Interviewer: A phenylalanine juts from a helix in the middle of this site. What protein is it on, and what faces it?

Designer: An acetyl transferase, faced by a helical minibinder of 87 residues. All structures and binding outcomes here come from computation, not experiment.

Interviewer: The target sequence is: MIRKYLCRKGEPTHGFDKDFAKVVYDSCKIFQHRNFDEYFFNLCGTIVYTDRWEYVVTEDGKITASMAFHREFDMHVGDCLSVLVALSTGDSKLFGGYKWIYQVAKELKIPFICITRETKPFNYEMVYKRVKI

The starting binder is: ESKKKKKLKKFLKELIEEFRRERAKERKGDDDSFEGILRRRQRDQESWQEIQRRLFEFLKREGFTDEDERSDIILELINALARILAQ

Folding the sequences together gives this model.
């Protein structure tokens, strides 16, 4: 099941419960430099403190993929939709979230999307995608 | 135990109210200049770090050893603080 949410700062997250956060934490070495309590506190705090969109995938009542993105002014490209988190237990339905980001950017006339992705352990690339508006 | 949970409720209530009071003071002094924006960002970061430190010290001191229970407490506090920030 796929659910889409528009969340204001202060609203609880739909896409990051303790069980999903734990599975992700256990499988990603870069997150493990902090203990799980610290990881979970900072993950949830960052998300709920942000006006954001949330894209949540559930299977059998459990979260299997989750994405949060927000509008920000990026230093390089200006007005942009930027992914805060995009995490999955291997569920390819996460890719529908990237289609949704593009649709939101087109509707709001936001010319860029920014995606951060891991290329190998402890290495990330920042990808800017132009949106035809 | 019931006593431990009573201490938790009191601790969370006090921590949340302290945060509310500090935010009220900060709103009086803030401006929209570049320096004002940087000061706010720094204070927010320091506030989150201090809250995290106090919570984790309390949980350790009072013997909250169950990870699932600690996660519920973390989320409860974060949601309460976020509601204050949204005001």
């Amino acid at each position: 099941m796929i659910r889409k949410y528009l969340c204001r700062k202060g609203e609880p997250t739909h896409g990051f419960d303790k069980d999903f956060a734990k599975v992700v934490y256990d499988s990603c070495k870069i997150f493990q430099h902090r203990n799980f309590d610290e990881y979970f506190f900072n993950l949830c705090g960052t998300i709920v403190y942000t006006d954001r969109w949330e894209y949540v995938v559930t299977e059998d009542g459990k979260i299997t993929a989750s994405m949060a993105f927000h509008r920000e002014f990026d230093m390089h490209v200006g007005d942009c939709l930027s992914v805060l988190v995009a995490l999955s237990t291997g569920d390819s339905k996460l890719f529908g979230g990237y289609k949704w980001i593009y649709q939101v950017a087109k509707e709001l006339k936001i010319p860029f999307i920014c995606i951060t992705r891991e290329t190998k352990p402890f290495n990330y690339e920042m990808v800017y995608k132009r949106v035809k508006i | 135990e019931s006593k431990k949970k009573k201490k938790l409720k009191k601790f969370l209530k006090e921590l949340i109210e302290e945060f509310r009071r500090e935010r009220a003071k900060e709103r009086k002094g803030d401006d929209d200049s570049f320096e004002g924006i940087l000061r706010r960002r720094q204070r927010d970061q320091e506030s989150w770090q201090e809250i995290q430190r106090r919570l984790f010290e309390f949980l350790k001191r009072e013997g909250f050893t169950d990870e699932d229970e600690r996660s519920d407490i973390i989320l409860e506090l974060i949601n309460a603080l976020a509601r204050i920030l949204a005001q």

That phenylalanine is the target's F41, covered by the binder's second and third helices. The first variant is Q52K+L85G. Binder Q52, in helix 2, rests on F41, and L85, in helix 3, on target Y49. What happens?

Designer: Predicted binding is improved, and this becomes the working design. K52 keeps F41, forms a salt bridge with target E38 and hydrogen-bonds to N42, despite nearby R34. The G85 backbone hydrogen-bonds to target K9, and binder D44 and W48 now pack against Y49. Either substitution could be responsible.

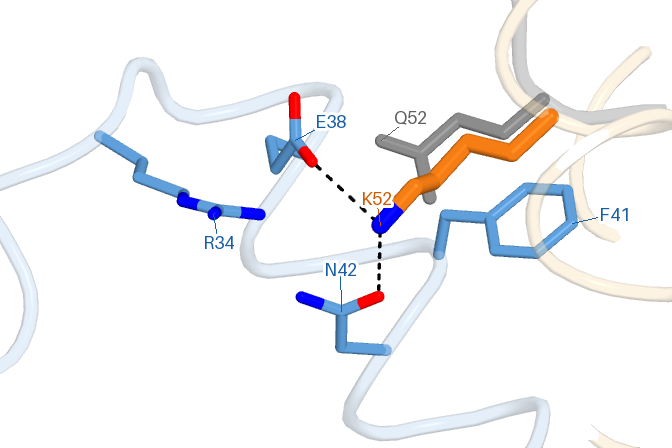
Q52K beside target R34, E38, F41 and N42, with the old side chain gray, the new orange and target residues blue. Dashes in these pictures mark polar contacts in a single prediction; the description keeps to bonds found in a majority of the models.

Interviewer: What about D68E+I74G+A86Q? On the target, these positions touch K18, the D37/F40/F41 patch and K9, respectively.

Designer: Predicted binding is sharply reduced, with no reliable pose. Glycine removes a central hydrophobic side chain and weakens helices, so I suspect I74G, though it isn't isolated.

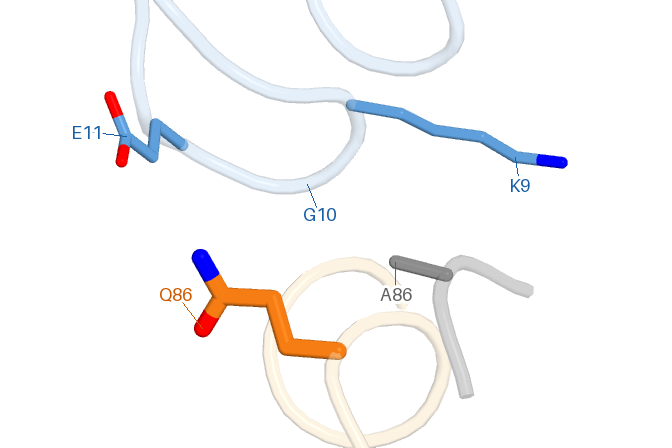
A86Q near target K9, G10 and E11.

Interviewer: In D44W+W48M, the aspartate hydrogen-bonds to target Y49, and the tryptophan covers F41, G45 and Y49.

Designer: The pair is predicted to be deleterious. W44 touches Y49 without the hydrogen bond, M48 reaches only F41, and binder K52 loses its salt bridge. The lost polar contacts may contribute.

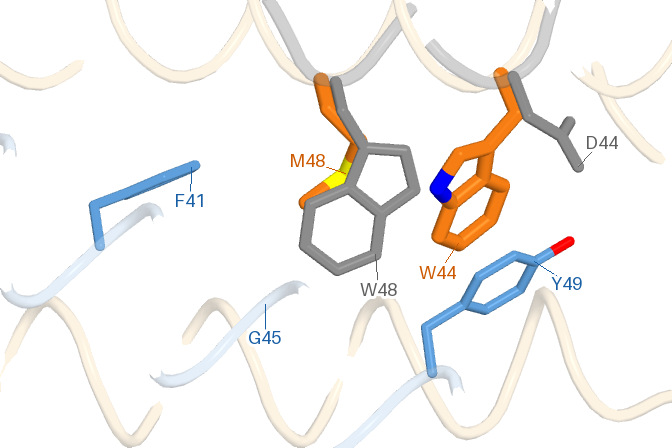
W48M and D44W with target F41, G45 and Y49.

Interviewer: And I74M+N79M+R83S? I74 sits on that central patch, N79 on target P12, and R83 on G10.

Designer: This is expected to reduce affinity. M79 keeps P12, but M74 loses F40 and S83 only grazes G10. Flexible methionine may fill the patch less well.

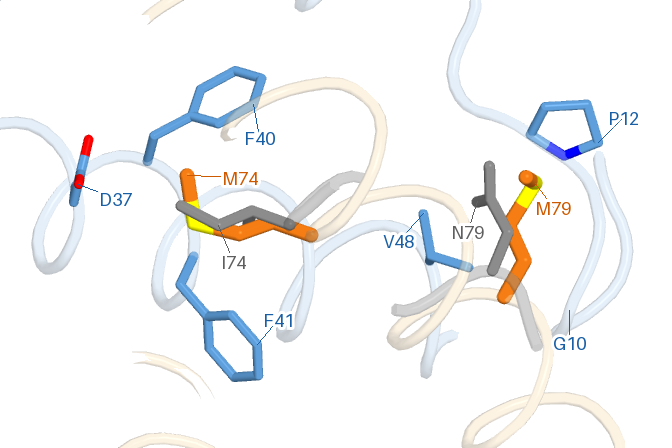
I74M and N79M with target G10, P12, D37, F40, F41 and V48.

Interviewer: F56Y+I78Y changes the phenylalanine against target D37, E38 and F41, and the isoleucine against F41, C44, G45 and V48.

Designer: It is predicted to diminish binding severely, and no convincing complex emerges. Tyrosine may be too bulky at 78, where the helices approach closely, or its hydroxyl unwelcome at 56.

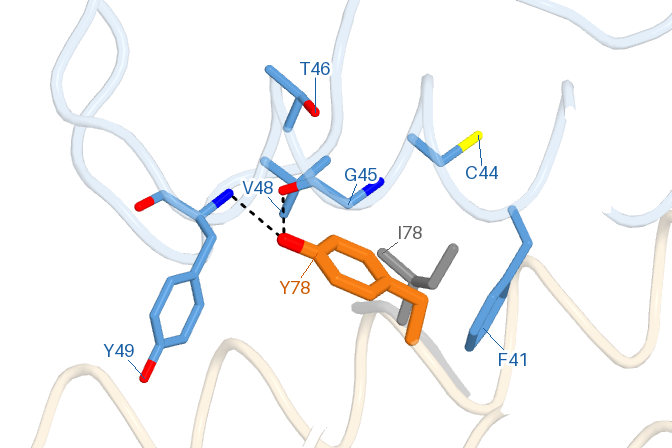
I78Y with target F41, C44, G45, T46, V48 and Y49.

Interviewer: K52Q+S71A replaces the lysine paired with target E38 and a serine against K18 and F40.

Designer: Predicted binding is essentially unchanged, so the working design stays. Q52 retains F41 and the N42 hydrogen bond, while A71 keeps the serine's contacts. The salt bridge appears dispensable, unless alanine compensates.

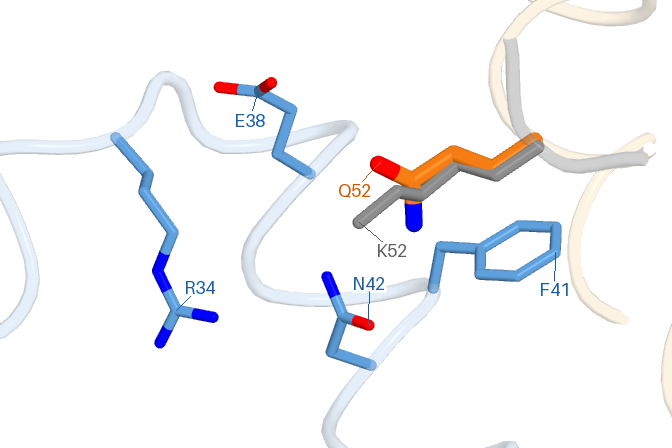
K52Q with target R34, E38, F41 and N42.

Interviewer: How does D44E+K52I+L55M fare? D44 binds target Y49, K52 engages E38, F41 and N42, and L55 leans on F41.

Designer: It is predicted to be strongly deleterious, leaving no dependable pose. Isoleucine cannot hydrogen-bond to N42 as lysine and glutamine can, but that is only one possible cause.

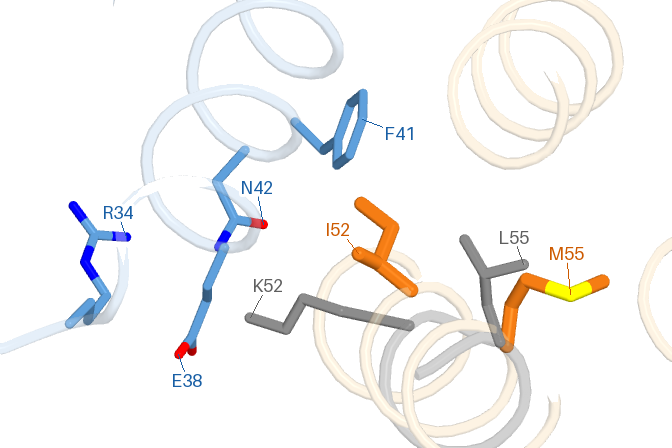
K52I and L55M with target R34, E38, F41 and N42.

Interviewer: L55Y+D68Y replaces that leucine on F41, plus the aspartate touching target K18 near D19.

Designer: Predicted binding is greatly reduced, and the model cannot place the binder confidently. Either ring might crowd the interface.

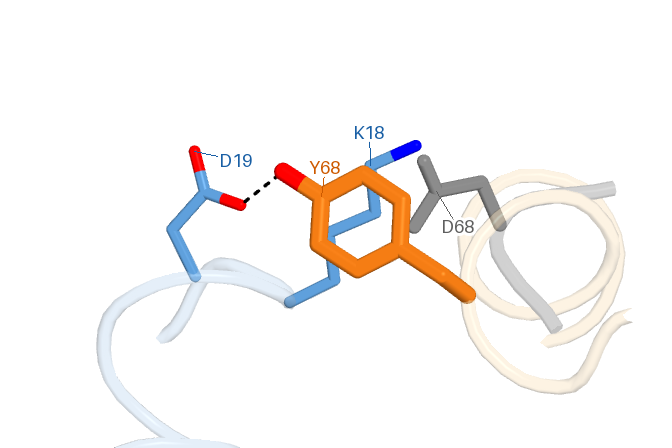
D68Y near target K18 and D19.

Interviewer: Consider R23Y+S71I+G85I. R23, in helix 1, brushes target Y49, S71 meets K18 and F40, and G85 hydrogen-bonds to K9.

Designer: Expected affinity falls steeply. Y23 makes no lasting contact, I71 adds target F36 and D37, and I85 trades the K9 bond for Y49. Binder E67 loses F36, and W48 loses Y49. The bulkier residues may displace their neighbours.

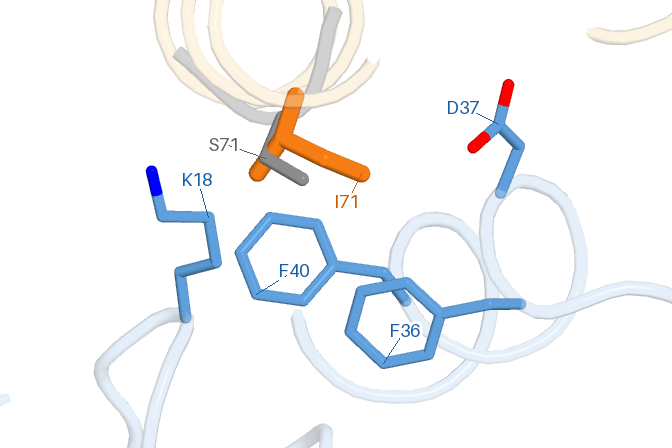
S71I with target K18, F36, D37 and F40.

Interviewer: In F34R+D68S, binder F34 has no steady target contact, while D68 lies against target K18, close to D19.

Designer: This is predicted to boost binding, and both substitutions are carried forward. S68 hydrogen-bonds to K18, against which binder D72 now packs too. Serine plausibly relieves repulsion from D19 without adding bulk. The new arginine makes no steady contact, but could contribute indirectly.

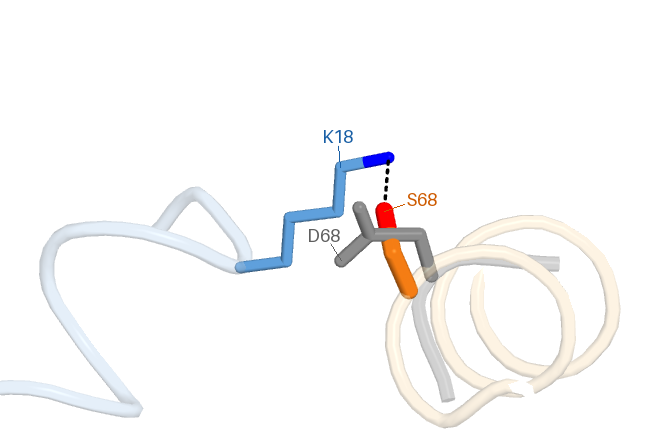
D68S beside target K18.

Interviewer: L75W+A86L enlarges the residues on target C44 and K9.

Designer: Predicted binding is reduced. W75 additionally reaches target T13, and L86 reaches G10, so the contacts don't explain the loss.

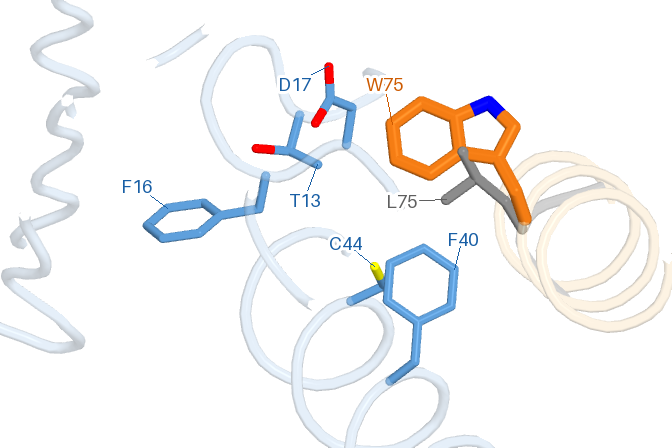
L75W with target T13, F16, D17, F40 and C44.

Interviewer: And F19Y+R70Q? Binder F19, in helix 1, skims target Y49, and R70 forms a salt bridge with D37.

Designer: The variant is predicted to be highly deleterious. Y19 gains a hydrogen bond to Y49, but Q70 touches D37 without pairing charges. The lost bridge may matter, as may the hydroxyl at 19.

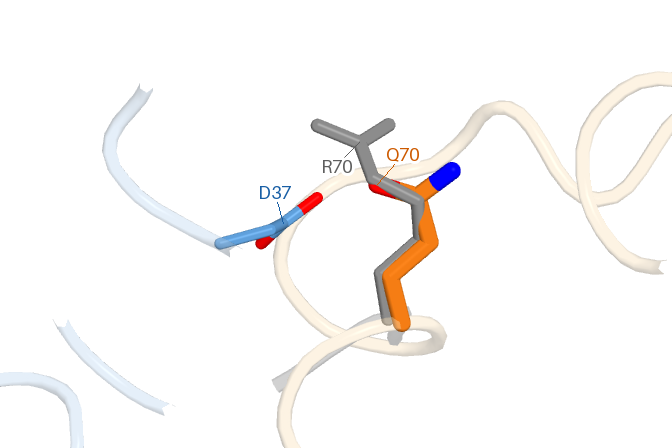
R70Q beside target D37.

Interviewer: Now Q49H+I74L+A82G. Binder Q49 is just within reach of target N42, I74 covers D37, F40 and F41, and A82 meets V48.

Designer: It is predicted to be roughly neutral and isn't kept. L74 preserves all three contacts, suggesting that another branched hydrophobic residue fits. H49 has no stable partner, and G82 makes only glancing contacts.

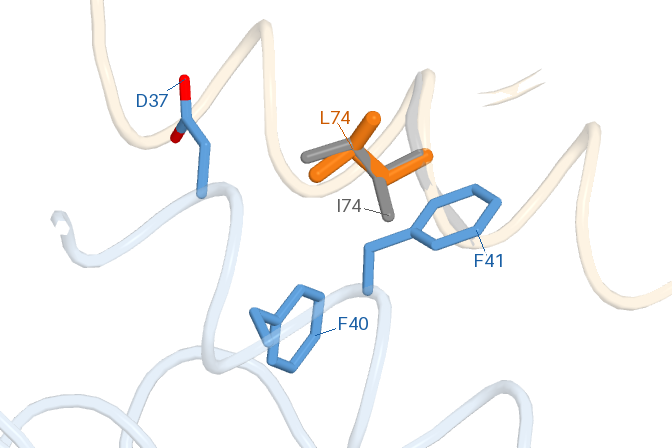
I74L with target D37, F40 and F41.

Interviewer: F56N+S68Q+A82I alters the ring on target D37, E38 and F41, the serine bonded to K18, and the alanine on V48.

Designer: It is expected to reduce affinity drastically, with no trustworthy pose. Losing aromatic packing at 56 and crowding 68 or 82 are all plausible causes.

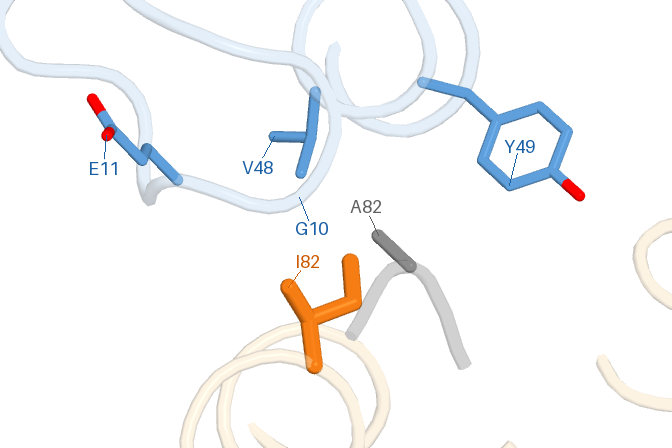
A82I laid onto the earlier design's pose, with target G10, E11, V48 and Y49.

Interviewer: What of W48K+I78V+R83K? W48 spans target F41, G45 and Y49, I78 meets F41, C44, G45 and V48, and R83 now only grazes G10.

Designer: The combination is predicted to be beneficial and becomes the working design. K48 touches only Y49, V78 keeps all four partners, and K83 packs against G10. Binder F19 and A82 also settle against Y49. Smaller side chains may allow a closer fit, though no substitution is isolated.

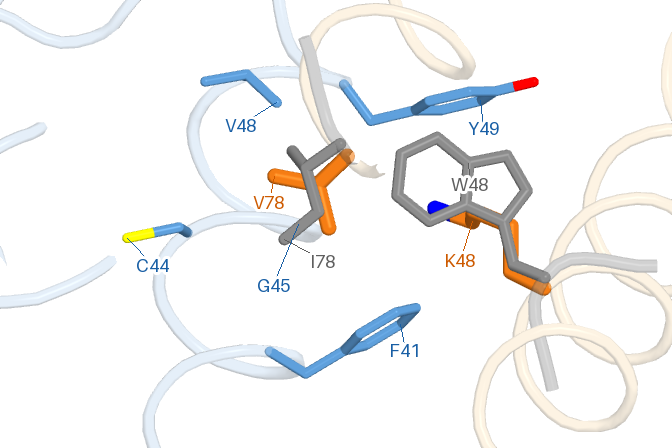
I78V and W48K with target F41, C44, G45, V48 and Y49.

Interviewer: F19Y+F56Y adds hydroxyls to the binder rings on target Y49 and on D37, E38 and F41.

Designer: Predicted binding is much reduced. Y56 hydrogen-bonds to the D37 backbone but leaves F41, while Y19 and binder D44 both lose Y49. The new bond apparently cannot repay the lost packing.

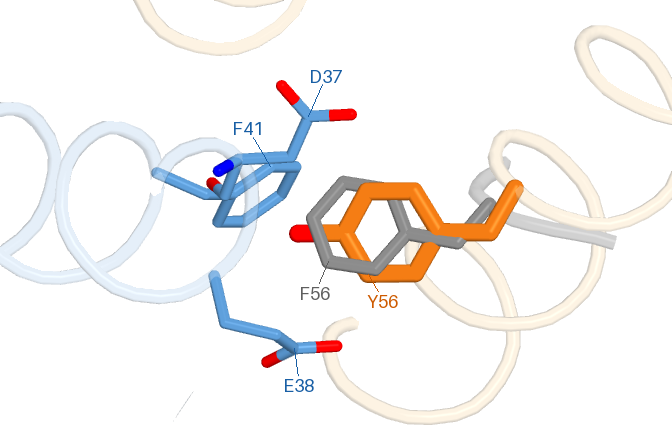
F56Y with target D37, E38 and F41.

Interviewer: And F19R+A82T? Both old residues touch target Y49, and A82 also meets V48.

Designer: This is predicted to diminish binding substantially. R19 loses Y49, while T82 adds target G10. Binder R41 reaches Y49, but K48 leaves it and D44 loses its hydrogen bond. Removing the ring or crowding 82 may disturb this cluster.

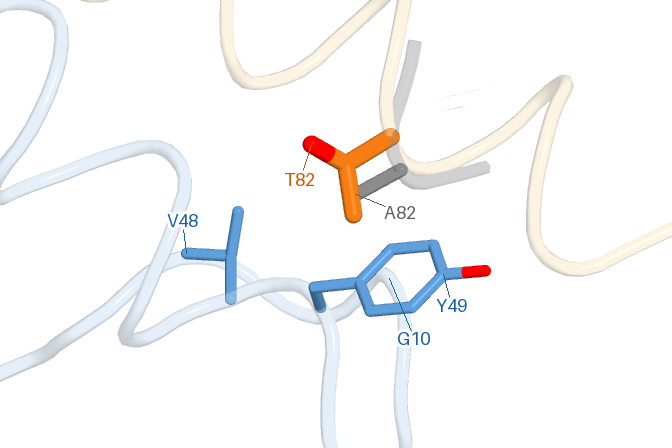
A82T with target G10, V48 and Y49.

Interviewer: Which design comes out best overall?

Designer: The one carrying F34R+W48K+Q52K+D68S+I78V+R83K+L85G, with a confidently modelled interface and predicted binding greatly improved over the start. Its sequence is: ESKKKKKLKKFLKELIEEFRRERAKERKGDDDSREGILRRRQRDQESKQEIKRRLFEFLKREGFTDESERSDIILELVNALAKIGAQ

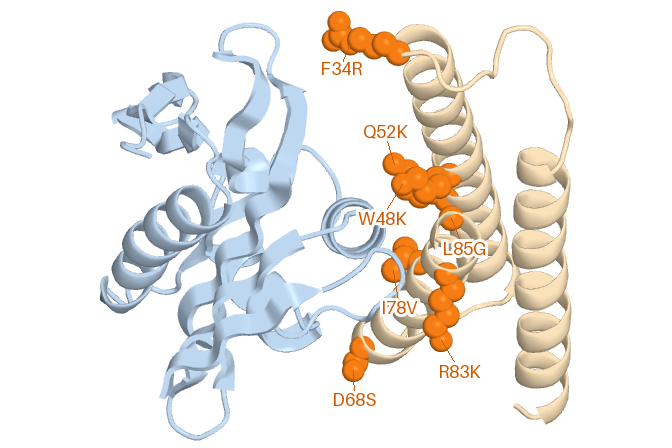
The final complex, with the target pale blue, the binder pale orange and side chains that differ from the start as orange spheres.

Interviewer: So what does this target want from a binder?

Designer: The predictions favor compact hydrophobic cover for target F40, F41, C44 and V48: binder L55, F56 and L75, isoleucine or leucine at 74, and valine at 78. Target Y49 suits a cluster of binder F19, D44, K48 and A82. Around these, the favored designs pair binder R70, E67 and D72 with target D37, K22 and K18, and offer N42 lysine or glutamine at 52. Small residues are preferred at binder 68, 71, 82 and 85.

The predictions disfavor variants that add bulk at those small positions or at 75 and 78, replace the phenylalanine at 19 or 56, or remove R70's charge. Because substitutions come in groups, each preference remains an inference.